Side-chain swaps in a minibinder against a Fels-1 Propage domain-containing protein

The target is a Fels-1 Propage domain-containing protein from Pseudomonadota.

Target sequence: MKQPIRFACLALFFAVAATATGAEHAAGVRSPAPGVLCDPYLCANDQGISRELTARHLGEKAAARLFSQGEFDRTEFTLANGVFCDTKERLCRKDRYFGSDGKRSGEVSEQYTQLLFGK

Starting sequence of the 77-residue minibinder: MSEEIKELIKRVRKKFDKLYSDEEYGVELGKLEFAQDMYSHIMKNIKKFSDEELIEMFKEIDEALEELLEEVEEAKQ

Modelled complex:
Amino acid sequence: MKQPIRFACLALFFAVAATATGAEHAAGVRSPAPGVLCDPYLCANDQGISRELTARHLGEKAAARLFSQGEFDRTEFTLANGVFCDTKERLCRKDRYFGSDGKRSGEVSEQYTQLLFGK
Amino acid sequence: MSEEIKELIKRVRKKFDKLYSDEEYGVELGKLEFAQDMYSHIMKNIKKFSDEELIEMFKEIDEALEELLEEVEEAKQ
């Protein structure tokens, strides 16, 4: 006889960032794990804004709020400190602005580019 | 480009800056990111749209950002 599948594999979440997010949801950008960037509202990796990373590091409520609003492009994003990252370019910039030529004009952020993309 | 379009872009940019710098910016982050995606698409293709199209699209973004500013402010109440 088959037993019902009652074993929750969920009990073994080794939350890597449990200590990193537990005390503070203050404004600011941090890297709770290699290749991961978070602010108070979203987490991303080199593939873009990630529901799983947001849930893991900021909690399920944060992830549900972020992804409840329909479709948006997850491959580029702006962090709370103004840093803008584009996973197709694999580049982060200090701001999200455009020049008159229609191209991104923000100065490259070597620090965030290295953190997210390993450059 | 027309002066009306330049003024709309300036207004939209100021509202984005206000929203991203606000400590409650994440209350409706999905809507904010959607508005930013639309703004980015328009800017990347700005030479492909007529002045009338640009005015309409930037006005819609401006109105959406104003609603977001109101939502963010209400979250502080």

All structures and binding outcomes described here come from computation, and none has been measured.

Scoring the binder swap Lys44Tyr suggests poorer binding to the target. In the starting design, Lys44 on the second helix forms a salt bridge with target Glu76 and rests against Phe98, though it also lies near the like-charged Arg104. The mutant cannot be placed reliably on the target. Tyrosine carries no charge, so the salt bridge is probably worth more than any relief from repulsion.

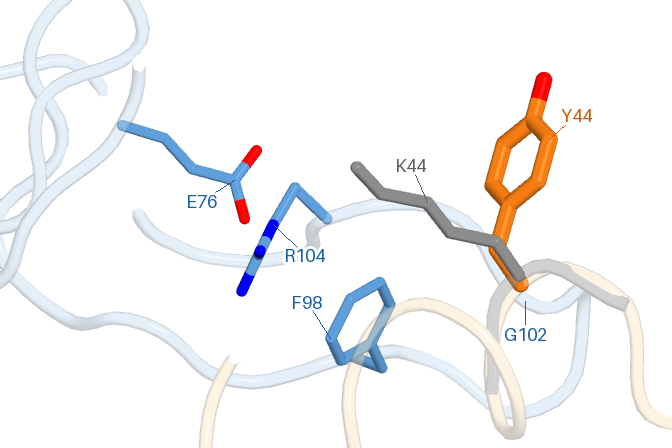
Lys44Tyr laid onto the starting pose, with the old side chain in gray, the new one in orange, and target Glu76, Phe98, Gly102 and Arg104 in blue. Each close-up shows one of several predicted models, with close polar atoms joined by dashes; the text counts only contacts that most of the models share.

The next mutant combines Glu23Asp, Gly30Ser and Glu33Arg, and its predicted binding is diminished. Binder Glu23, in the loop, makes a backbone hydrogen bond to target Tyr41. On the second helix, Gly30 grazes target Leu66, Gln69 and Phe72, while Glu33 lies against that same phenylalanine. Larger side chains at positions 30 and 33 may crowd this surface, but the mutant has no dependable bound model and no single swap can be blamed.

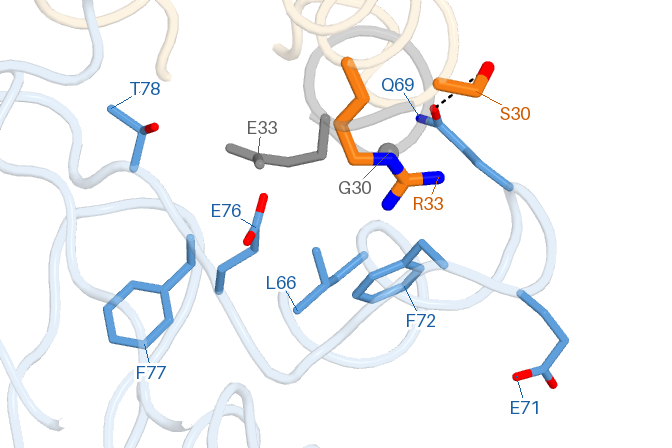
Glu33Arg and Gly30Ser, with target residues including Leu66, Gln69, Phe72 and Glu76.

Under Tyr25Gln, Tyr39Met and Ser40Trp together, predicted affinity goes down. All three sit on the second helix. Binder Tyr25 hydrogen-bonds to target Asp39 and leans on Tyr41 and Ala80. Binder Tyr39 and Ser40 both meet target Phe98, and the serine also hydrogen-bonds to target Arg104. The mutant's placement is uncertain. Losing the ring at position 25 or forcing tryptophan into a serine's space could each be costly, but their effects cannot be separated.

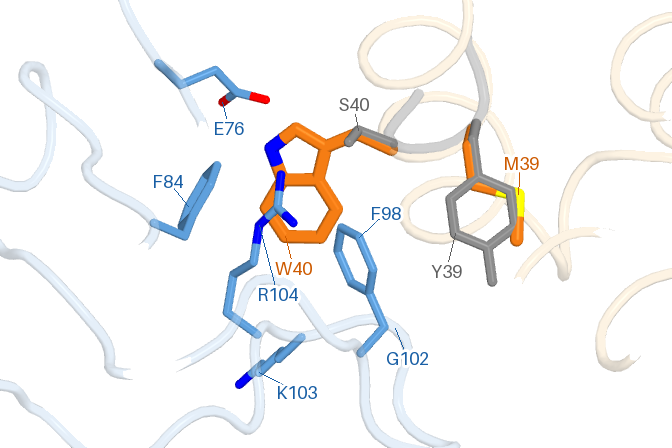
Ser40Trp and Tyr39Met laid onto the starting pose, near target Glu76, Phe98 and Arg104.

The Lys31Glu variant is expected to bind the target worse. Lys31, on the binder's second helix, lies against target Gln69, and the mutant finds no well-defined bound position. Glutamate offers a shorter hydrocarbon stretch for packing and adds negative charge to an already acidic helix, either of which may contribute.

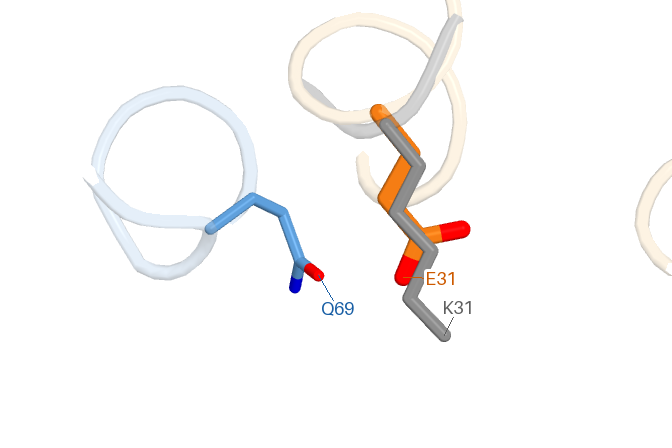
Lys31Glu laid onto the starting pose, beside target Gln69.

Modelling Tyr20Thr suggests poorer binding than the starting design. Tyr20, on the binder's first helix, packs against target Thr78 and Arg96, whereas the threonine mutant gives no trustworthy complex. Threonine keeps a hydroxyl group but has little reach, which suggests that the broad aromatic ring is what suits this site.

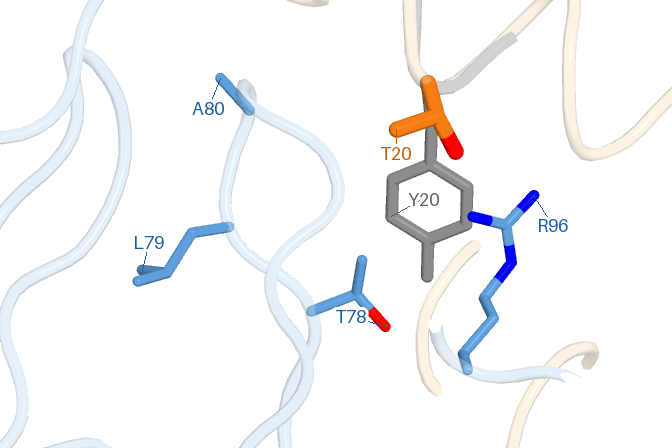
Tyr20Thr laid onto the starting pose, with target Thr78, Leu79, Ala80 and Arg96.

In the Glu33Gln mutant, predicted binding is enhanced, and it becomes the best design so far. This second-helix position rests on target Phe72 both before and after the swap, although the binder shifts on the target. Glutamine has nearly the shape of glutamate without its charge. Since target Glu71, Asp73 and Glu76 make the neighbourhood acidic, the likely benefit is less repulsion with the packing retained.

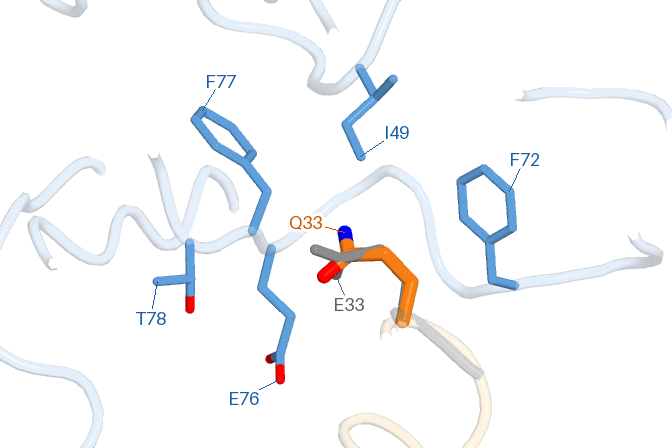
Glu33Gln with target Ile49, Phe72, Glu76, Phe77 and Thr78.

Under Glu28Val, made on the Gln33 design, predicted affinity falls sharply. Glu28, early in the binder's second helix, hydrogen-bonds to target Gln69. The valine side chain cannot make that bond, and the mutant's binding position is unresolved. In this background the polar contact may help to hold the helix in place.

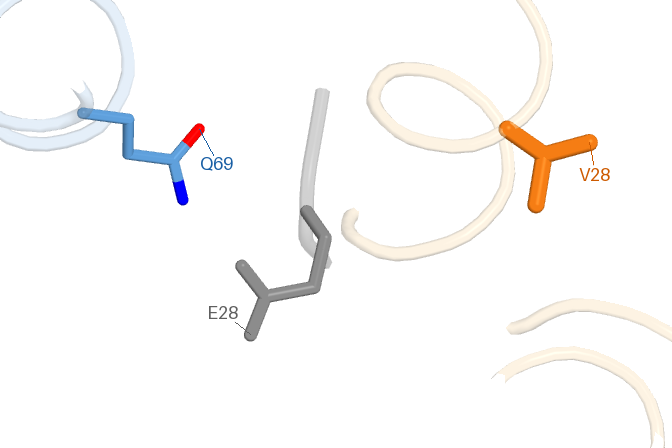
Glu28Val laid onto the earlier pose, beside target Gln69.

The Gln36Asp variant is predicted to bind worse. Gln36, on the binder's second helix, only brushes target Arg96 and Arg104, whereas aspartate forms a salt bridge with Arg96 and a hydrogen bond with Thr78. As the binder shifts, its Phe16 meets target Arg96, its Gln33 bonds to the backbone of target Thr78, and its Phe34 meets target Phe72. Binder Tyr25 loses its hydrogen bond to target Asp39. These mostly favourable changes do not explain the result, though the cost of stripping water from a charged group might.

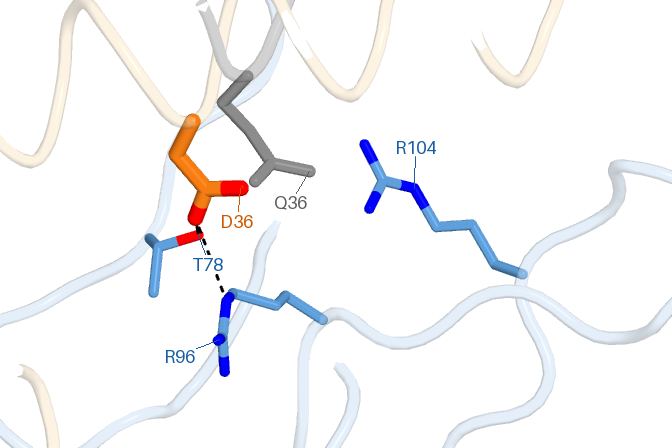
Gln36Asp with target Thr78, Arg96 and Arg104.

Scoring Met43Ile suggests much poorer binding. Met43, on the binder's second helix, lies against target Phe98, and the mutant yields no convincing bound arrangement. Both side chains are hydrophobic, so shape probably matters. Flexible methionine can mould itself to an aromatic ring, while isoleucine is shorter and branches next to the backbone.

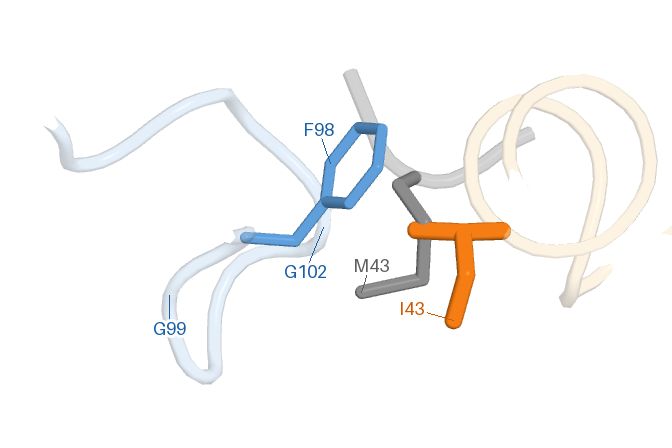
Met43Ile with target Phe98, Gly99 and Gly102.

With Met43Glu at the same position, computed binding is diminished, though less severely. Glutamate packs against target Tyr97 and Phe98 and hydrogen-bonds to the Phe98 backbone. The binder moves, bringing its Gly26, Gln36 and Tyr39 into contact with target Gln69, Arg96 and Tyr97, respectively. In exchange, binder Asp17 and Leu29 lose their packing against target Tyr97 and Tyr41, and binder Asp37 loses its bond to the backbone of target Asp73. Together, the swaps at position 43 suggest a preference for a side chain that is both unbranched and nonpolar.

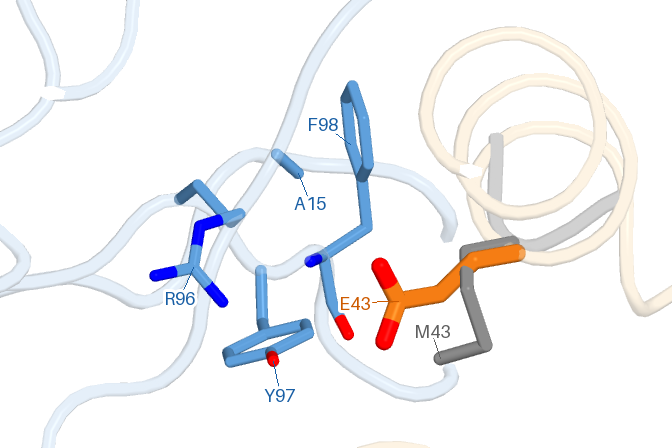
Met43Glu with the old binder laid onto the new pose, near target Arg96, Tyr97 and Phe98.

Under Asp17Ile, predicted affinity drops steeply. Asp17, on the binder's first helix, forms a salt bridge with target Arg96 and both hydrogen-bonds to and packs against Tyr97. Isoleucine can supply neither polar interaction, which is the likely reason that the mutant no longer settles into a clear position.

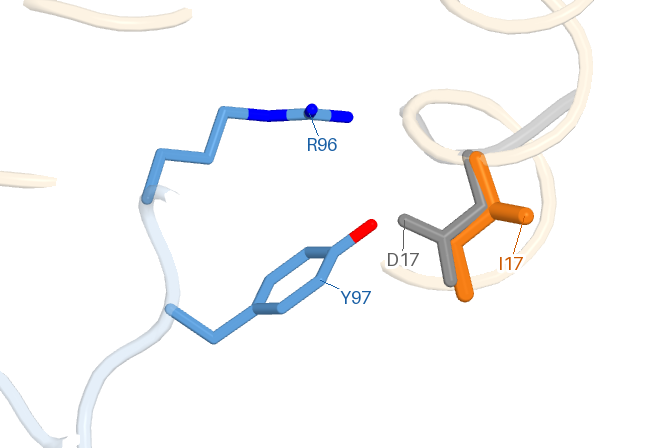
Asp17Ile with target Arg96 and Tyr97.

The variant carrying Gly26Val, Asp37His and Ser40Val, all on the second helix, is expected to bind worse. Position 26 trades faint contact with target Tyr41 and Arg65 for faint contact with Gln69. Binder Asp37 lies against target Phe72 and Asp73 and bonds to the Asp73 backbone, close to the like-charged Glu76, and histidine replaces all this with a hydrogen bond to Glu76. Binder Val40 keeps the serine's contact with target Phe98 but lacks its bond to Arg104. The binder also shifts, gaining contacts with target Phe72, Asp73 and Tyr97 while losing others with Asp39, Tyr41 and Ala80. The cost cannot be assigned to any one swap.

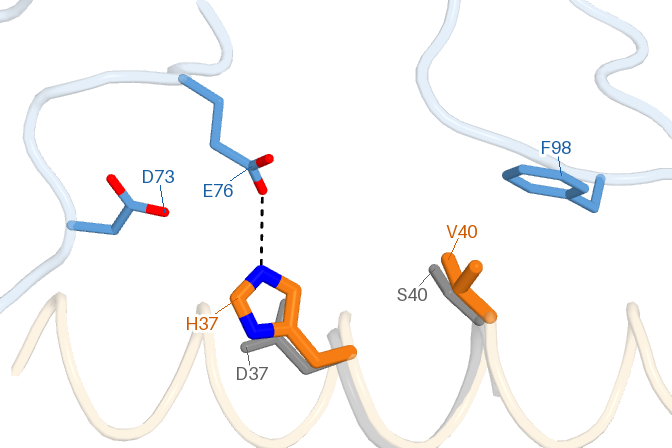
Asp37His and Ser40Val with the old binder laid onto the new pose, near target Asp73, Glu76 and Phe98.

The next mutant combines Glu24Asp, Glu28Val and Phe34Lys, and its predicted binding is enhanced, so all three join Gln33 in the best design so far. In the binder's loop, Glu24 has no lasting contact, while Asp24 just reaches target Tyr41. On the second helix, Val28 gives up the hydrogen bond to target Gln69 and only grazes it. Binder Phe34 skims target Glu71 and Phe72, whereas lysine packs along Gly70, Glu71 and Phe72. In the shifted pose, binder Met1 meets target Ser100, binder Arg13 makes a backbone hydrogen bond to target Tyr97, and binder Gln36 bonds to target Thr78.

A long, positive side chain plausibly suits the acidic surroundings of target Glu71, but no mutant isolates Lys34. Glu28Val, very damaging alone, is tolerated here, perhaps because the accompanying swaps and the new pose make its lost bond dispensable.

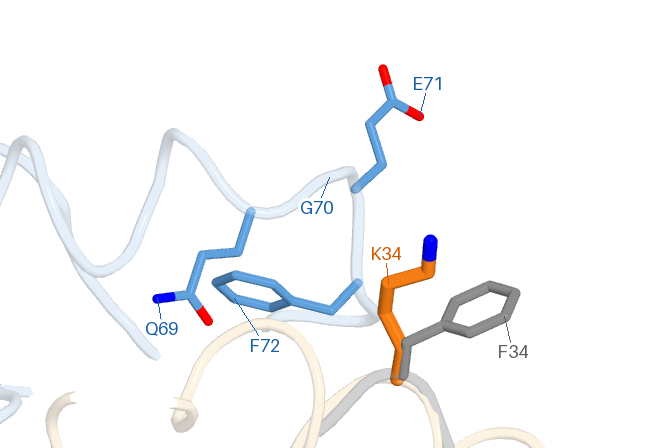
Phe34Lys with target Gln69, Gly70, Glu71 and Phe72.

Under Tyr20Gly, Asp24Asn and Val28Pro, modelled affinity goes down. Binder Gly20 loses the tyrosine's packing against target Thr78 and Arg96 and barely reaches Ala80. Binder Asn24 has no stable contact, and Pro28 grazes target Gln69 as valine does. Binder Phe16 and Gln36 gain contacts with target Tyr97 and Arg96, respectively, but the salt bridge from binder Asp17 to target Arg96 disappears, as do hydrogen bonds to target Tyr41 and Asp39. The missing ring is a plausible cause, in keeping with Tyr20Thr, although glycine and proline can also destabilise helices.

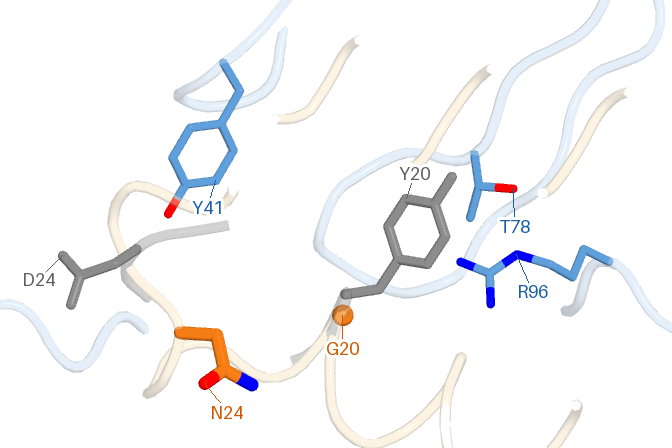
Tyr20Gly and Asp24Asn with target Tyr41, Thr78 and Arg96.

The Tyr39Met variant is predicted to bind far better and becomes the best design so far. Tyr39, on the binder's second helix, presses against target Tyr97 and Phe98, while methionine makes only light contact with Phe98. Binder Arg13 exchanges its backbone bond to target Tyr97 for a bond to the Phe98 backbone, and binder Gly26 gains a backbone bond to target Arg65. The links from binder Met1 to target Ser100 and from binder Tyr25 to target Asp39 are lost. The contacts do not readily explain so large a gain, though a slimmer side chain may let the helices seat more comfortably. The same swap appears earlier with Tyr25Gln and Ser40Trp, where those partners or the different background may mask its benefit.

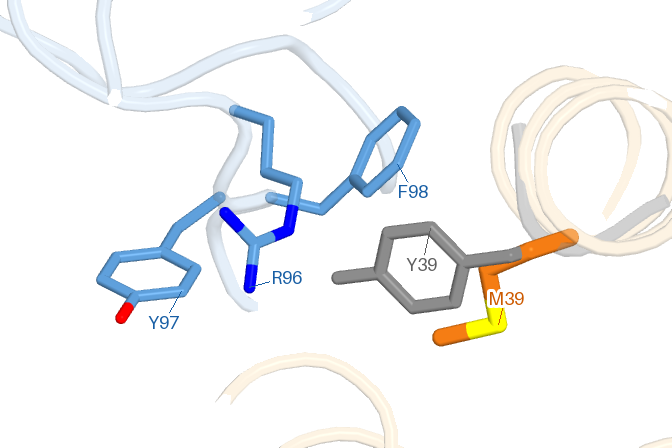
Tyr39Met with target Arg96, Tyr97 and Phe98.

Scoring Asp17Glu suggests much poorer binding. Glutamate keeps the salt bridge to target Arg96 and the hydrogen bond and packing with Tyr97, and binder Leu29 even gains a backbone bond to target Gln69. The contacts therefore leave the loss unexplained. Possibly the longer side chain must adopt a strained shape to reach the same partners.

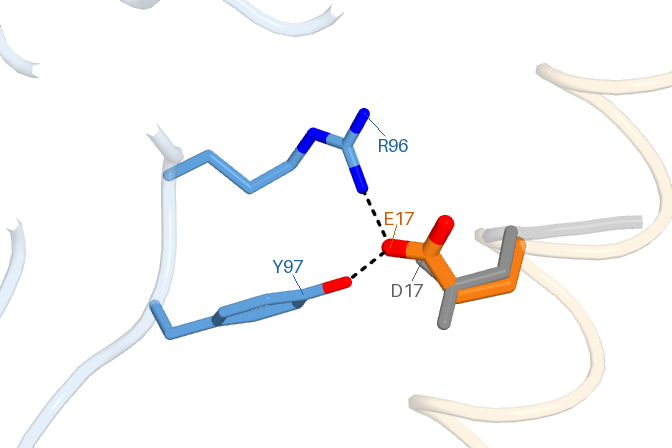
Asp17Glu with target Arg96 and Tyr97.

In the Phe16Arg mutant, predicted binding is greatly diminished. Phe16, on the binder's first helix, has only glancing contact with target Arg96. The new arginine packs against that residue and so brings positive charges together, and their repulsion probably outweighs the closer fit.

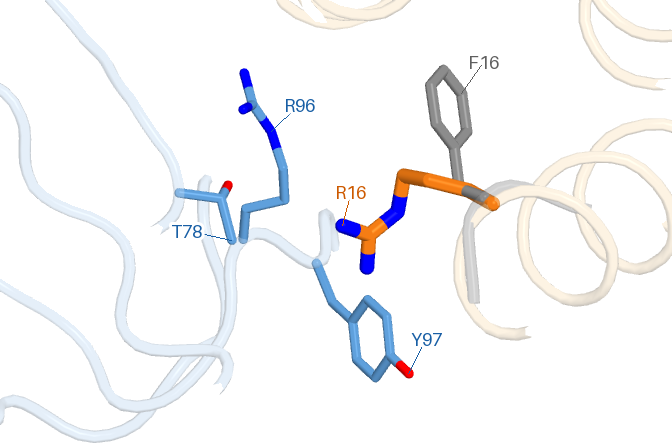
Phe16Arg with target Thr78, Arg96 and Tyr97.

The best design overall carries Glu24Asp, Glu28Val, Glu33Gln, Phe34Lys and Tyr39Met. It is predicted to bind far better than the starting design, and its interface is modelled with confidence.

Final sequence: MSEEIKELIKRVRKKFDKLYSDEDYGVVLGKLQKAQDMMSHIMKNIKKFSDEELIEMFKEIDEALEELLEEVEEAKQ

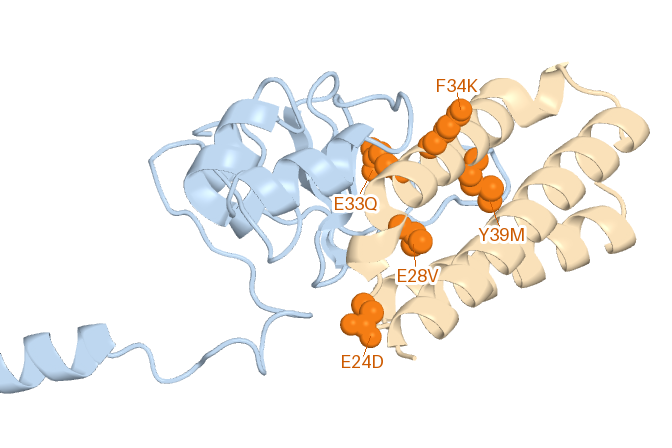
The whole final complex, with the target in pale blue, the binder in pale orange and the side chains that differ from the start as orange spheres.

The predictions favour a binder whose first helix complements target Arg96, Tyr97 and Phe98. Binder position 17 calls for aspartate, since both isoleucine and the longer glutamate fare much worse. Position 20 favours tyrosine, position 16 is best kept free of positive charge, and binder Arg13 adds contacts with target Tyr97 and Phe98. From the second helix, methionine is preferred at both 39 and 43, near target Phe98. Beside them, the binder's small, polar Ser40 bonds to target Glu76 and Arg104, and its Lys44 supplies a positive partner for that glutamate.

Earlier in the second helix, binder Tyr25 and Leu29 provide aromatic and aliphatic packing over target Tyr41, Leu42, Leu66 and Ala80, while binder Lys31 and the nearby backbone hold target Gln69. Around target Phe72 and its acidic neighbours, neutral glutamine is favoured at binder position 33, with binder Asp37 bonding to the backbone of target Asp73. Binder Asp24, Val28 and Lys34 are supported only as a set, and none is among the main contacts of the final model. The predictions argue against branching or charge at 43, charge reversal at 31, aspartate at 36 and loss of the positive charge at 44, and they show that added contacts alone are no assurance of better modelled binding.